The target is a YrhB domain-containing protein from Bradyrhizobium.

Target sequence: MSPDQAMALAEAEVMNIGIACGDDLALVSEQTLEVAEGWVFFYNTREYIETGNSSSRLAGNGPILVDRAGCVHHLPTATSWEDALAQFRKSSI

Starting minibinder: RAELIKEILKEGEKLETDEEAKAFLKKLADEGFSDVEIYLIGLRIYILIDFKQNGPARVSPQSRQEFSEHVRKLREQGDDEIAKVFEEAFAELQ

Backbone model:
């Protein structure tokens, strides 16, 4: 799976989240990380990303992992993203 | 037990870094707090740390869903008073 394919899957998932919640969401693409399991994508509202206007900023939105098989996983919010990924690795064993 | 949770939530408000949050939550786990209680306490702590580091924000739909799911578990166990403490604390984030 390519980074571009993973990004497309993450964009689709973020769009689905936004439709369900009534928010216009986008990837913070400059924050994307490649890890052994795939790619970690961060997101927030398009308004916040494009303008810096904190009135629309989200807190407690965990990042999205797209694994190399193309499965989309939502990482939990009650921890750092590094620790959430470590927990994902343990549960994948 | 509800009053103890209120005191813990107040102490959590003083934390400023992810490292502090991890140590605090590990201590609670060592003291025998349940996974549900620790998750709800941590959810508030990490959001408050985000506010301190990045300014105000809206609590995301994901956090609201995770909050509701864990509070439902408390109420299924009959822990309504504790659930109310968490509901009041989470409402303050708004």
């Amino acid at each position: 799976m390519s980074p571009d394919q993973a990004m497309a899957l993450a964009e689709a998932e973020v769009m689905n989240i936004g439709i369900a919640c009534g928010d216009d969401l986008a990837l913070v693409s400059e924050q994307t990380l490649e890890v052994a399991e795939g790619w970690v994508f961060f997101y927030n509202t398009r308004e916040y990303i494009e303008t810096g206007n904190s009135s629309s900023r989200l807190a407690g939105n965990g990042p999205i992992l797209v694994d190399r098989a193309g499965c989309v996983h939502h990482l939990p919010t009650a921890t750092s993203w590094e620790d959430a990924l470590a927990q994902f690795r343990k549960s994948s064993i | 037990r509800a009053e103890l949770i209120k005191e813990i939530l107040k102490e959590g408000e003083k934390l400023e870094t992810d490292e502090e949050a991890k140590a605090f939550l590990k201590k609670l786990a060592d003291e025998g707090f349940s996974d549900v209680e620790i998750y709800l306490i941590g959810l508030r702590i990490y959001i408050l740390i985000d506010f301190k580091q990045n300014g105000p924000a809206r609590v995301s739909p994901q956090s609201r869903q995770e909050f509701s799911e864990h509070v439902r578990k408390l109420r299924e166990q009959g822990d309504d008073e504790i659930a109310k403490v968490f509901e009041e604390a989470f409402a303050e984030l708004q």

All structures and binding outcomes here are predictions, with no experimental measurements behind them.

## Lys26Glu

What does Lys26Glu do in the binder's second helix, where the lysine has no lasting contact with the target? The replacement is predicted to be neutral, and the starting design remains the current lead. Glutamate finds no steady partner either, which probably explains why reversing the charge matters little.

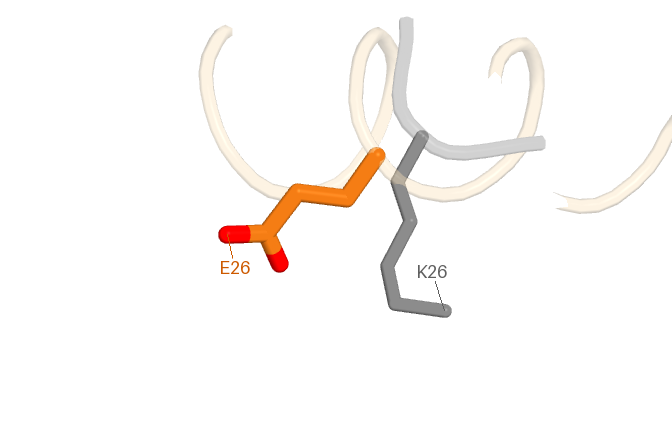
Lys26Glu, with the old side chain gray and the new one orange; target residues, blue in close-ups, are too distant to appear. In every panel, a dashed line is a polar contact in that particular model; only those that persist from model to model count as bonds in the text.

## Ala57Met

Binder Ala57 lies in a loop against target Arg57, Leu58 and Ala59, so how does Ala57Met fare? Predicted binding is weaker. Methionine loses touch with target Leu58, and binder Phe51 parts from target Ala59, suggesting that the larger side chain disturbs a close fit.

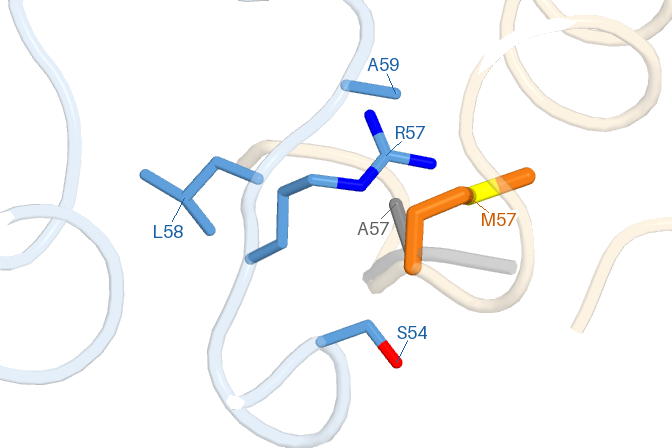
Ala57Met beside target Ser54, Arg57, Leu58 and Ala59.

## Asp18Val

Does Asp18Val matter in the binder's second helix, where the aspartate only grazes target Ser80? Computed binding is about the same, so the variant is set aside. Valine is just as marginal a neighbor of that serine, apparently too peripheral to contribute.

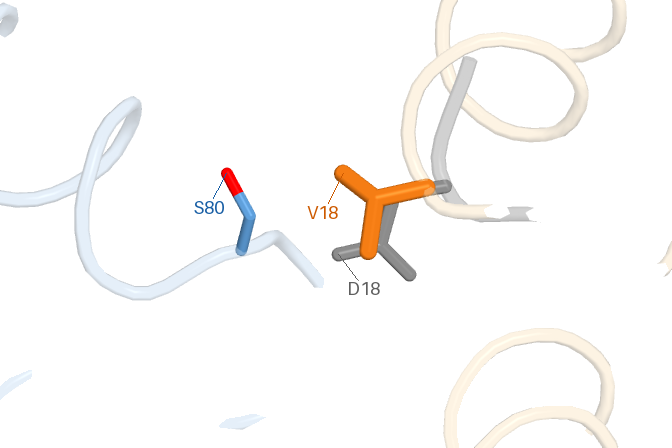
Asp18Val near target Ser80.

## Ser63Ala

Ser63, in the binder's fourth helix, touches target Gly60 and hydrogen-bonds to its backbone. What follows from Ser63Ala? Predicted binding is essentially unchanged, and serine stays. Alanine keeps the contact without the bond, while binder Gln62 loses its contact with target Thr77 and binder Glu66 its hydrogen bond to it. These interactions seem dispensable in this setting.

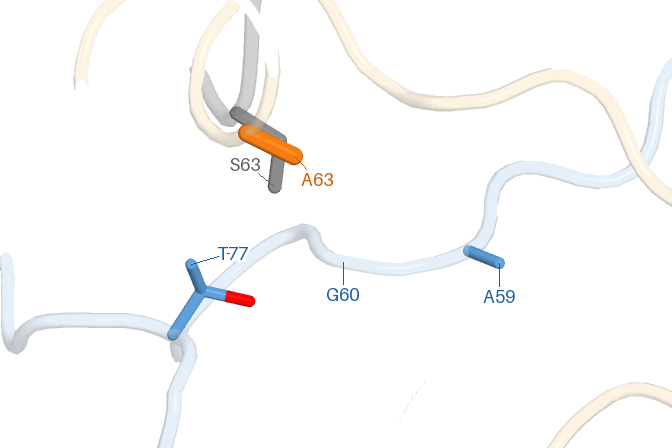
Ser63Ala with target Ala59, Gly60 and Thr77.

## Tyr39Ser/Pro61Ala

Tyr39 in the binder's third helix rests on target Ala78, and Pro61 in its fourth meets target Cys21. How does Tyr39Ser/Pro61Ala compare? It is predicted to bind more tightly and becomes the current lead. Ser39 hardly reaches Ala78, while Ala61 still meets Cys21. Binder Tyr46 now touches target Ser80 and binder Gln62 hydrogen-bonds to target His74, although binder Asp18 nears the like-charged target Glu82. Smaller residues may let the helices settle differently, but neither replacement can be credited alone.

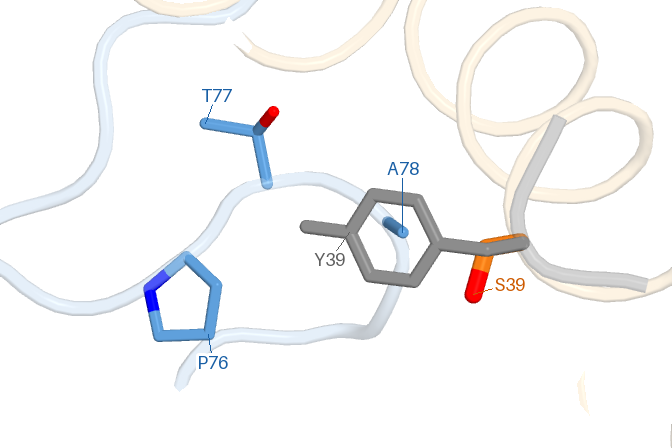
Tyr39Ser with target Pro76, Thr77 and Ala78.

## Asn54Val/Ser60Thr

Binder Asn54 brushes target Arg57, while Ser60 in the binder's loop bonds to the backbone of target Ala59 and Gly60 and touches Asn61. What does Asn54Val/Ser60Thr bring? Computed binding goes down. Val54 leans on Arg57, and Thr60 keeps the bonds while adding packing against target Leu58 and Gly60, but binder Asp50 leaves target Ala59. Branched side chains may fit awkwardly here, though either replacement could be responsible.

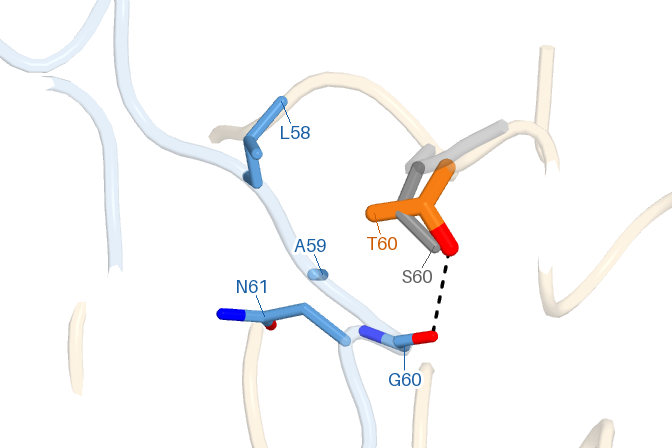
Ser60Thr with target Leu58, Ala59, Gly60 and Asn61.

## Leu25Pro/Glu66Gln

What about Leu25Pro/Glu66Gln, given that binder Leu25 skims target Ala78 and binder Glu66 touches target Pro76 and hydrogen-bonds to Thr77? The pair is disfavored by the calculation. Pro25 has no steady target contact, and Gln66 keeps only the bond to the Thr77 side chain, losing the one to its backbone. Binder Gln62 also parts from target His74. Proline may strain the binder's second helix, but its effect cannot be separated from glutamine's.

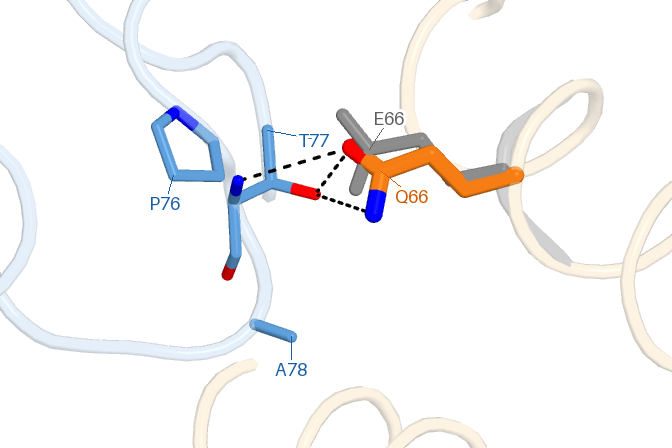
Glu66Gln with target Pro76, Thr77 and Ala78.

## Asp50Glu/Arg58Lys

Binder Asp50 forms a salt bridge with target Arg57, and binder Arg58 another with target Asp23. How does Asp50Glu/Arg58Lys, which preserves both charges, perform? It is predicted to bind more weakly. Glu50 keeps its bridge, whereas Lys58 keeps its backbone bonds but loses Asp23. Altered side-chain reach at either position could be the cause.

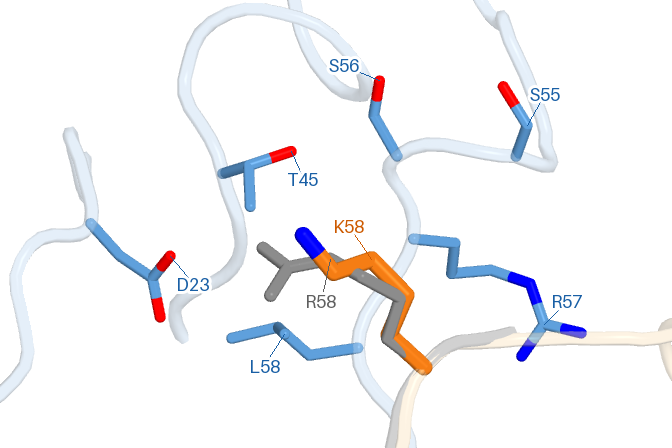
Arg58Lys among target residues including Asp23, Arg57 and Leu58.

## Phe51Glu/Pro56Trp

Binder Phe51 sits against target Ala59, and the backbone of binder Pro56 bonds to target Arg57. What comes of Phe51Glu/Pro56Trp? The variant is predicted to be deleterious. Both interactions vanish: Glu51 merely grazes Arg57, and Trp56 lies against target Ser55. Binder Gln62 also loses target His74. Lost nonpolar packing, a looser binder loop without proline, or both may account for the result.

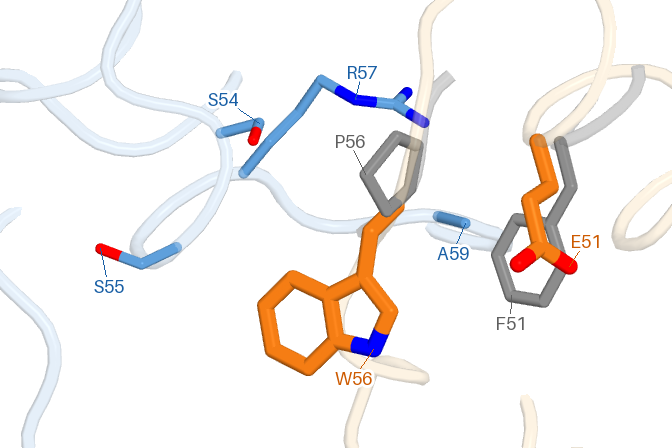
Phe51Glu/Pro56Trp with target Ser54, Ser55, Arg57 and Ala59.

## Leu43Ile

Does Leu43Ile make a difference where the binder's third helix meets target Ala78 through that leucine? Computed binding goes up, and the replacement joins Tyr39Ser/Pro61Ala in the current lead. Isoleucine retains the Ala78 contact, and binder Ile47 and Ser63 now both nestle against target Gly60. Moving the side-chain branch nearer the backbone may seat these neighbors better.

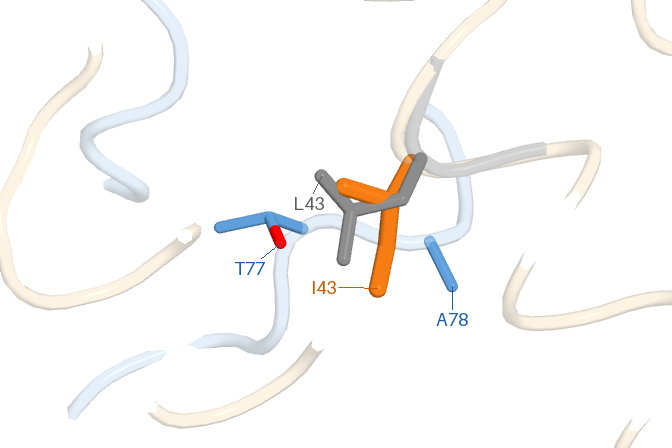
Leu43Ile beside target Thr77 and Ala78.

## Ala57Val

How does Ala57Val suit the spot where the binder's alanine meets target Arg57, Leu58 and Ala59? Predicted binding is far weaker. As with methionine, the Leu58 contact disappears and binder Phe51 leaves target Ala59; binder Ile47 also loses target Gly60. The site seems to have little room for anything beyond a methyl group.

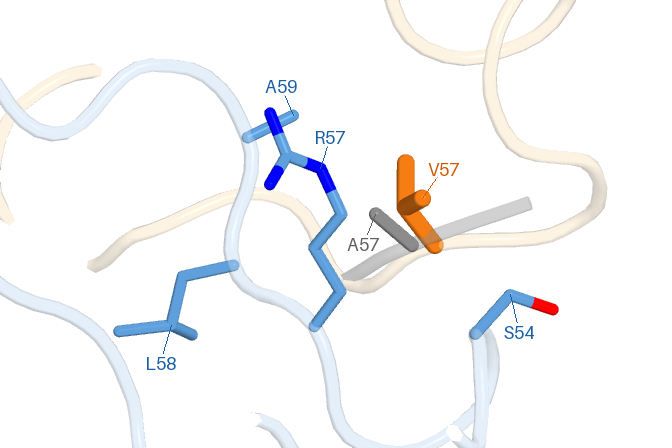
Ala57Val with target Ser54, Arg57, Leu58 and Ala59.

## Gln62Phe

Gln62, in the binder's fourth helix, hydrogen-bonds to target His74 and the backbone of target Gly62 and Leu75, and touches Thr77. What happens with Gln62Phe? Computed binding goes down sharply. The ring contacts target Gly62, His74, Leu75 and Pro76 but makes none of those bonds. Nonpolar packing apparently cannot substitute for an amide matched to the target's backbone.

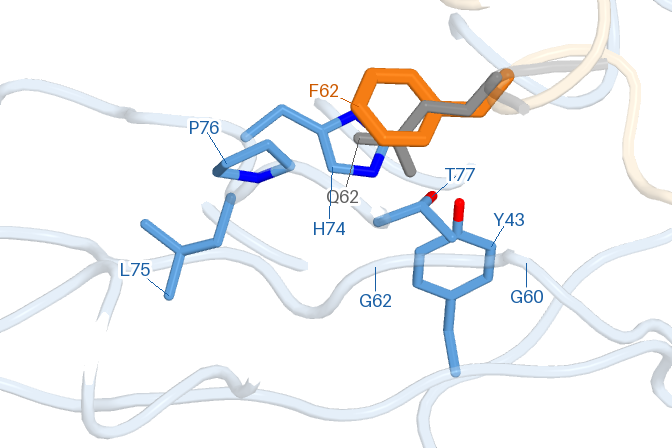
Gln62Phe among target residues including Gly62, His74, Leu75 and Pro76.

## Arg58Gln

Binder Arg58 pairs with target Asp23, rests on Leu58 and bonds backbone to backbone with Arg57 and Ala59. What is the effect of Arg58Gln? It is predicted to be neutral, and arginine stays. Of those interactions, only the backbone bonds survive, suggesting that the main chain matters most here. Losing this salt bridge is therefore unlikely to explain Asp50Glu/Arg58Lys by itself.

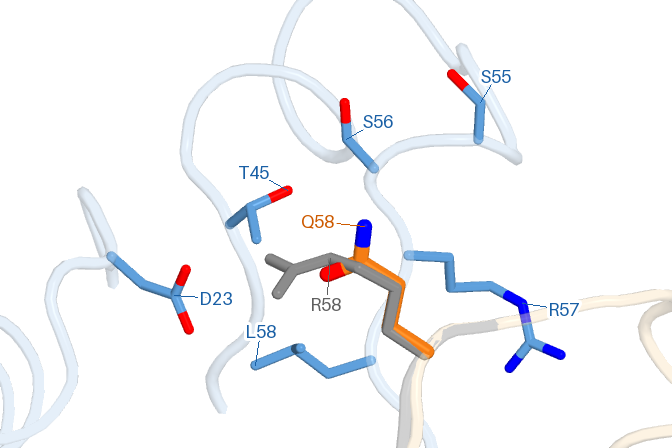
Arg58Gln near target residues including Asp23, Arg57 and Leu58.

## Gln62Glu

How does Gln62Glu, similar in shape but charged, fare where the binder's glutamine bonds to target Gly62, His74 and Leu75? It is strongly disfavored by the calculation. Glutamate keeps the Gly62 bond and gains one to target Tyr43, but loses His74 and Leu75. Unlike an amide, a carboxylate cannot donate a hydrogen bond to a backbone carbonyl, a limitation shared with phenylalanine that may explain both results.

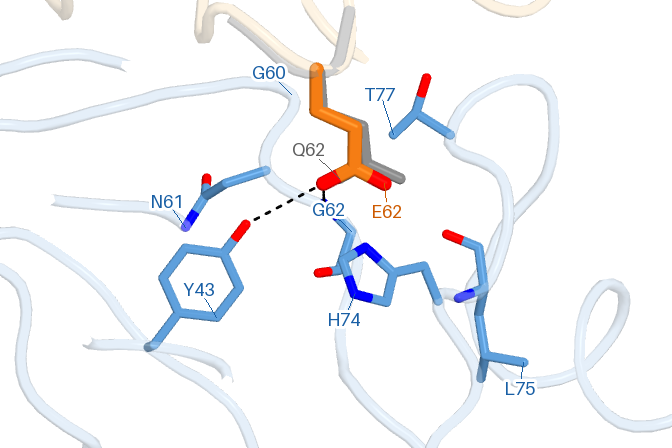
Gln62Glu among target residues including Tyr43, Gly62, His74 and Leu75.

## Ile47Thr

What does Ile47Thr do in the binder's third helix, where isoleucine lies against target Gly60? The variant is predicted to bind more weakly. Threonine only brushes target Ala59, and binder Ser63 loses its hydrogen bonds to target Gly60 and Thr77. A smaller, polar residue probably supports this patch less well.

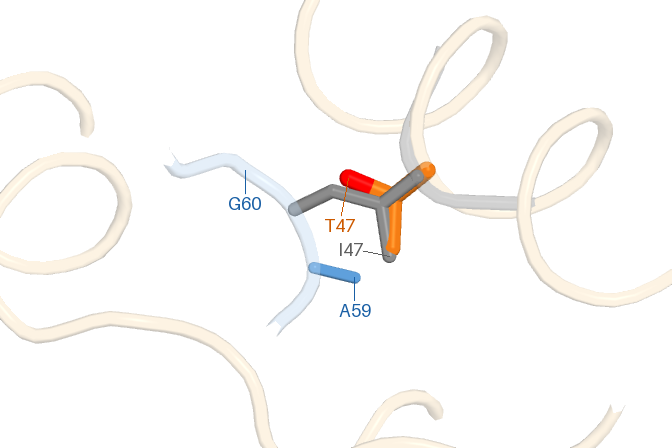
Ile47Thr beside target Ala59 and Gly60.

## Tyr46Gln

Tyr46, also in the binder's third helix, spans target Ala78, Thr79 and Ser80. How does Tyr46Gln turn out? Predicted binding is stronger, making this variant the current lead. Glutamine still touches Thr79 and hydrogen-bonds to the Ser80 backbone. Binder Asp18 now reaches Ser80 too, and binder Ser60 bonds to the backbone of target Asn61. These gains may outweigh the contacts lost by binder Ile47 with target Gly60 and binder Gln62 with target His74.

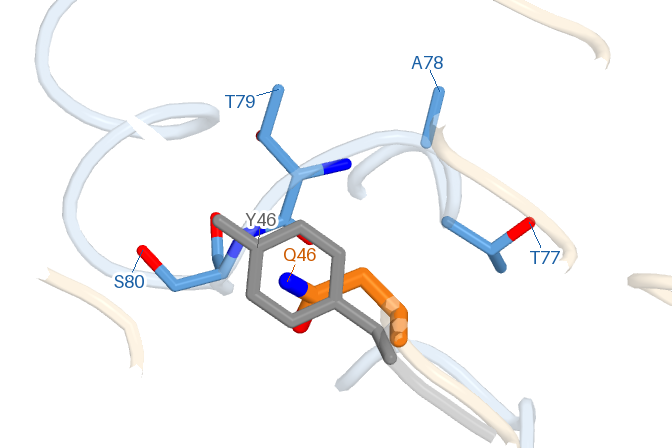
Tyr46Gln with target Thr77, Ala78, Thr79 and Ser80.

## The resulting design

Which design comes out best overall? It carries Tyr39Ser/Leu43Ile/Tyr46Gln/Pro61Ala and is predicted to bind far more tightly than the start, with a confidently modelled interface.

Final sequence: RAELIKEILKEGEKLETDEEAKAFLKKLADEGFSDVEISLIGIRIQILIDFKQNGPARVSAQSRQEFSEHVRKLREQGDDEIAKVFEEAFAELQ

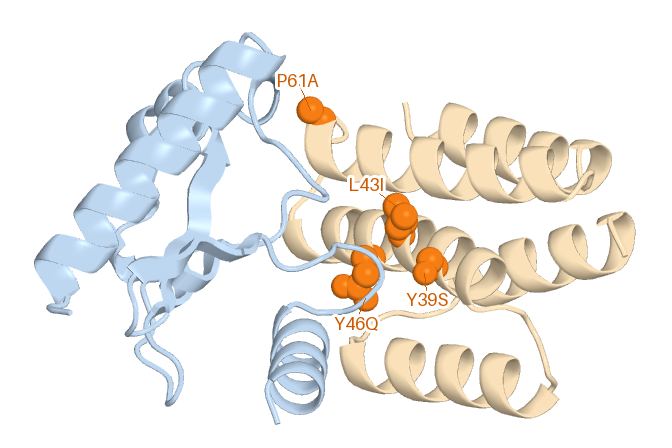
The final complex, with the target pale blue, the binder pale orange and the changed side chains as orange spheres.

What does this target want from a binder? The predictions favor close pairing with the backbone of its loops. Along target Arg57 to Asn61, binder residues 55 to 60 supply mostly main-chain hydrogen bonds, with a small alanine preferred at 57 and the charge at 58 apparently optional. Binder Asp50 and Phe51 add a salt bridge and nonpolar packing, though neither is tested alone. Binder position 62 favors glutamine, whose amide links the backbone of target Gly62 and Leu75.

In the binder's third helix, the calculation prefers isoleucine at 43 against target Ala78, nonpolar isoleucine over threonine at 47, and glutamine at 46 to reach target Ser80. Binder Ser63 and Glu66 bond to target Thr77, although alanine is tolerated at 63, and the untested binder Lys22 pairs with target Asp83.

The predictions argue most strongly against added bulk at binder position 57 and an aromatic or acidic residue at 62. Asn54Val/Ser60Thr, Leu25Pro/Glu66Gln, Asp50Glu/Arg58Lys and Phe51Glu/Pro56Trp are also disfavored, but only as pairs.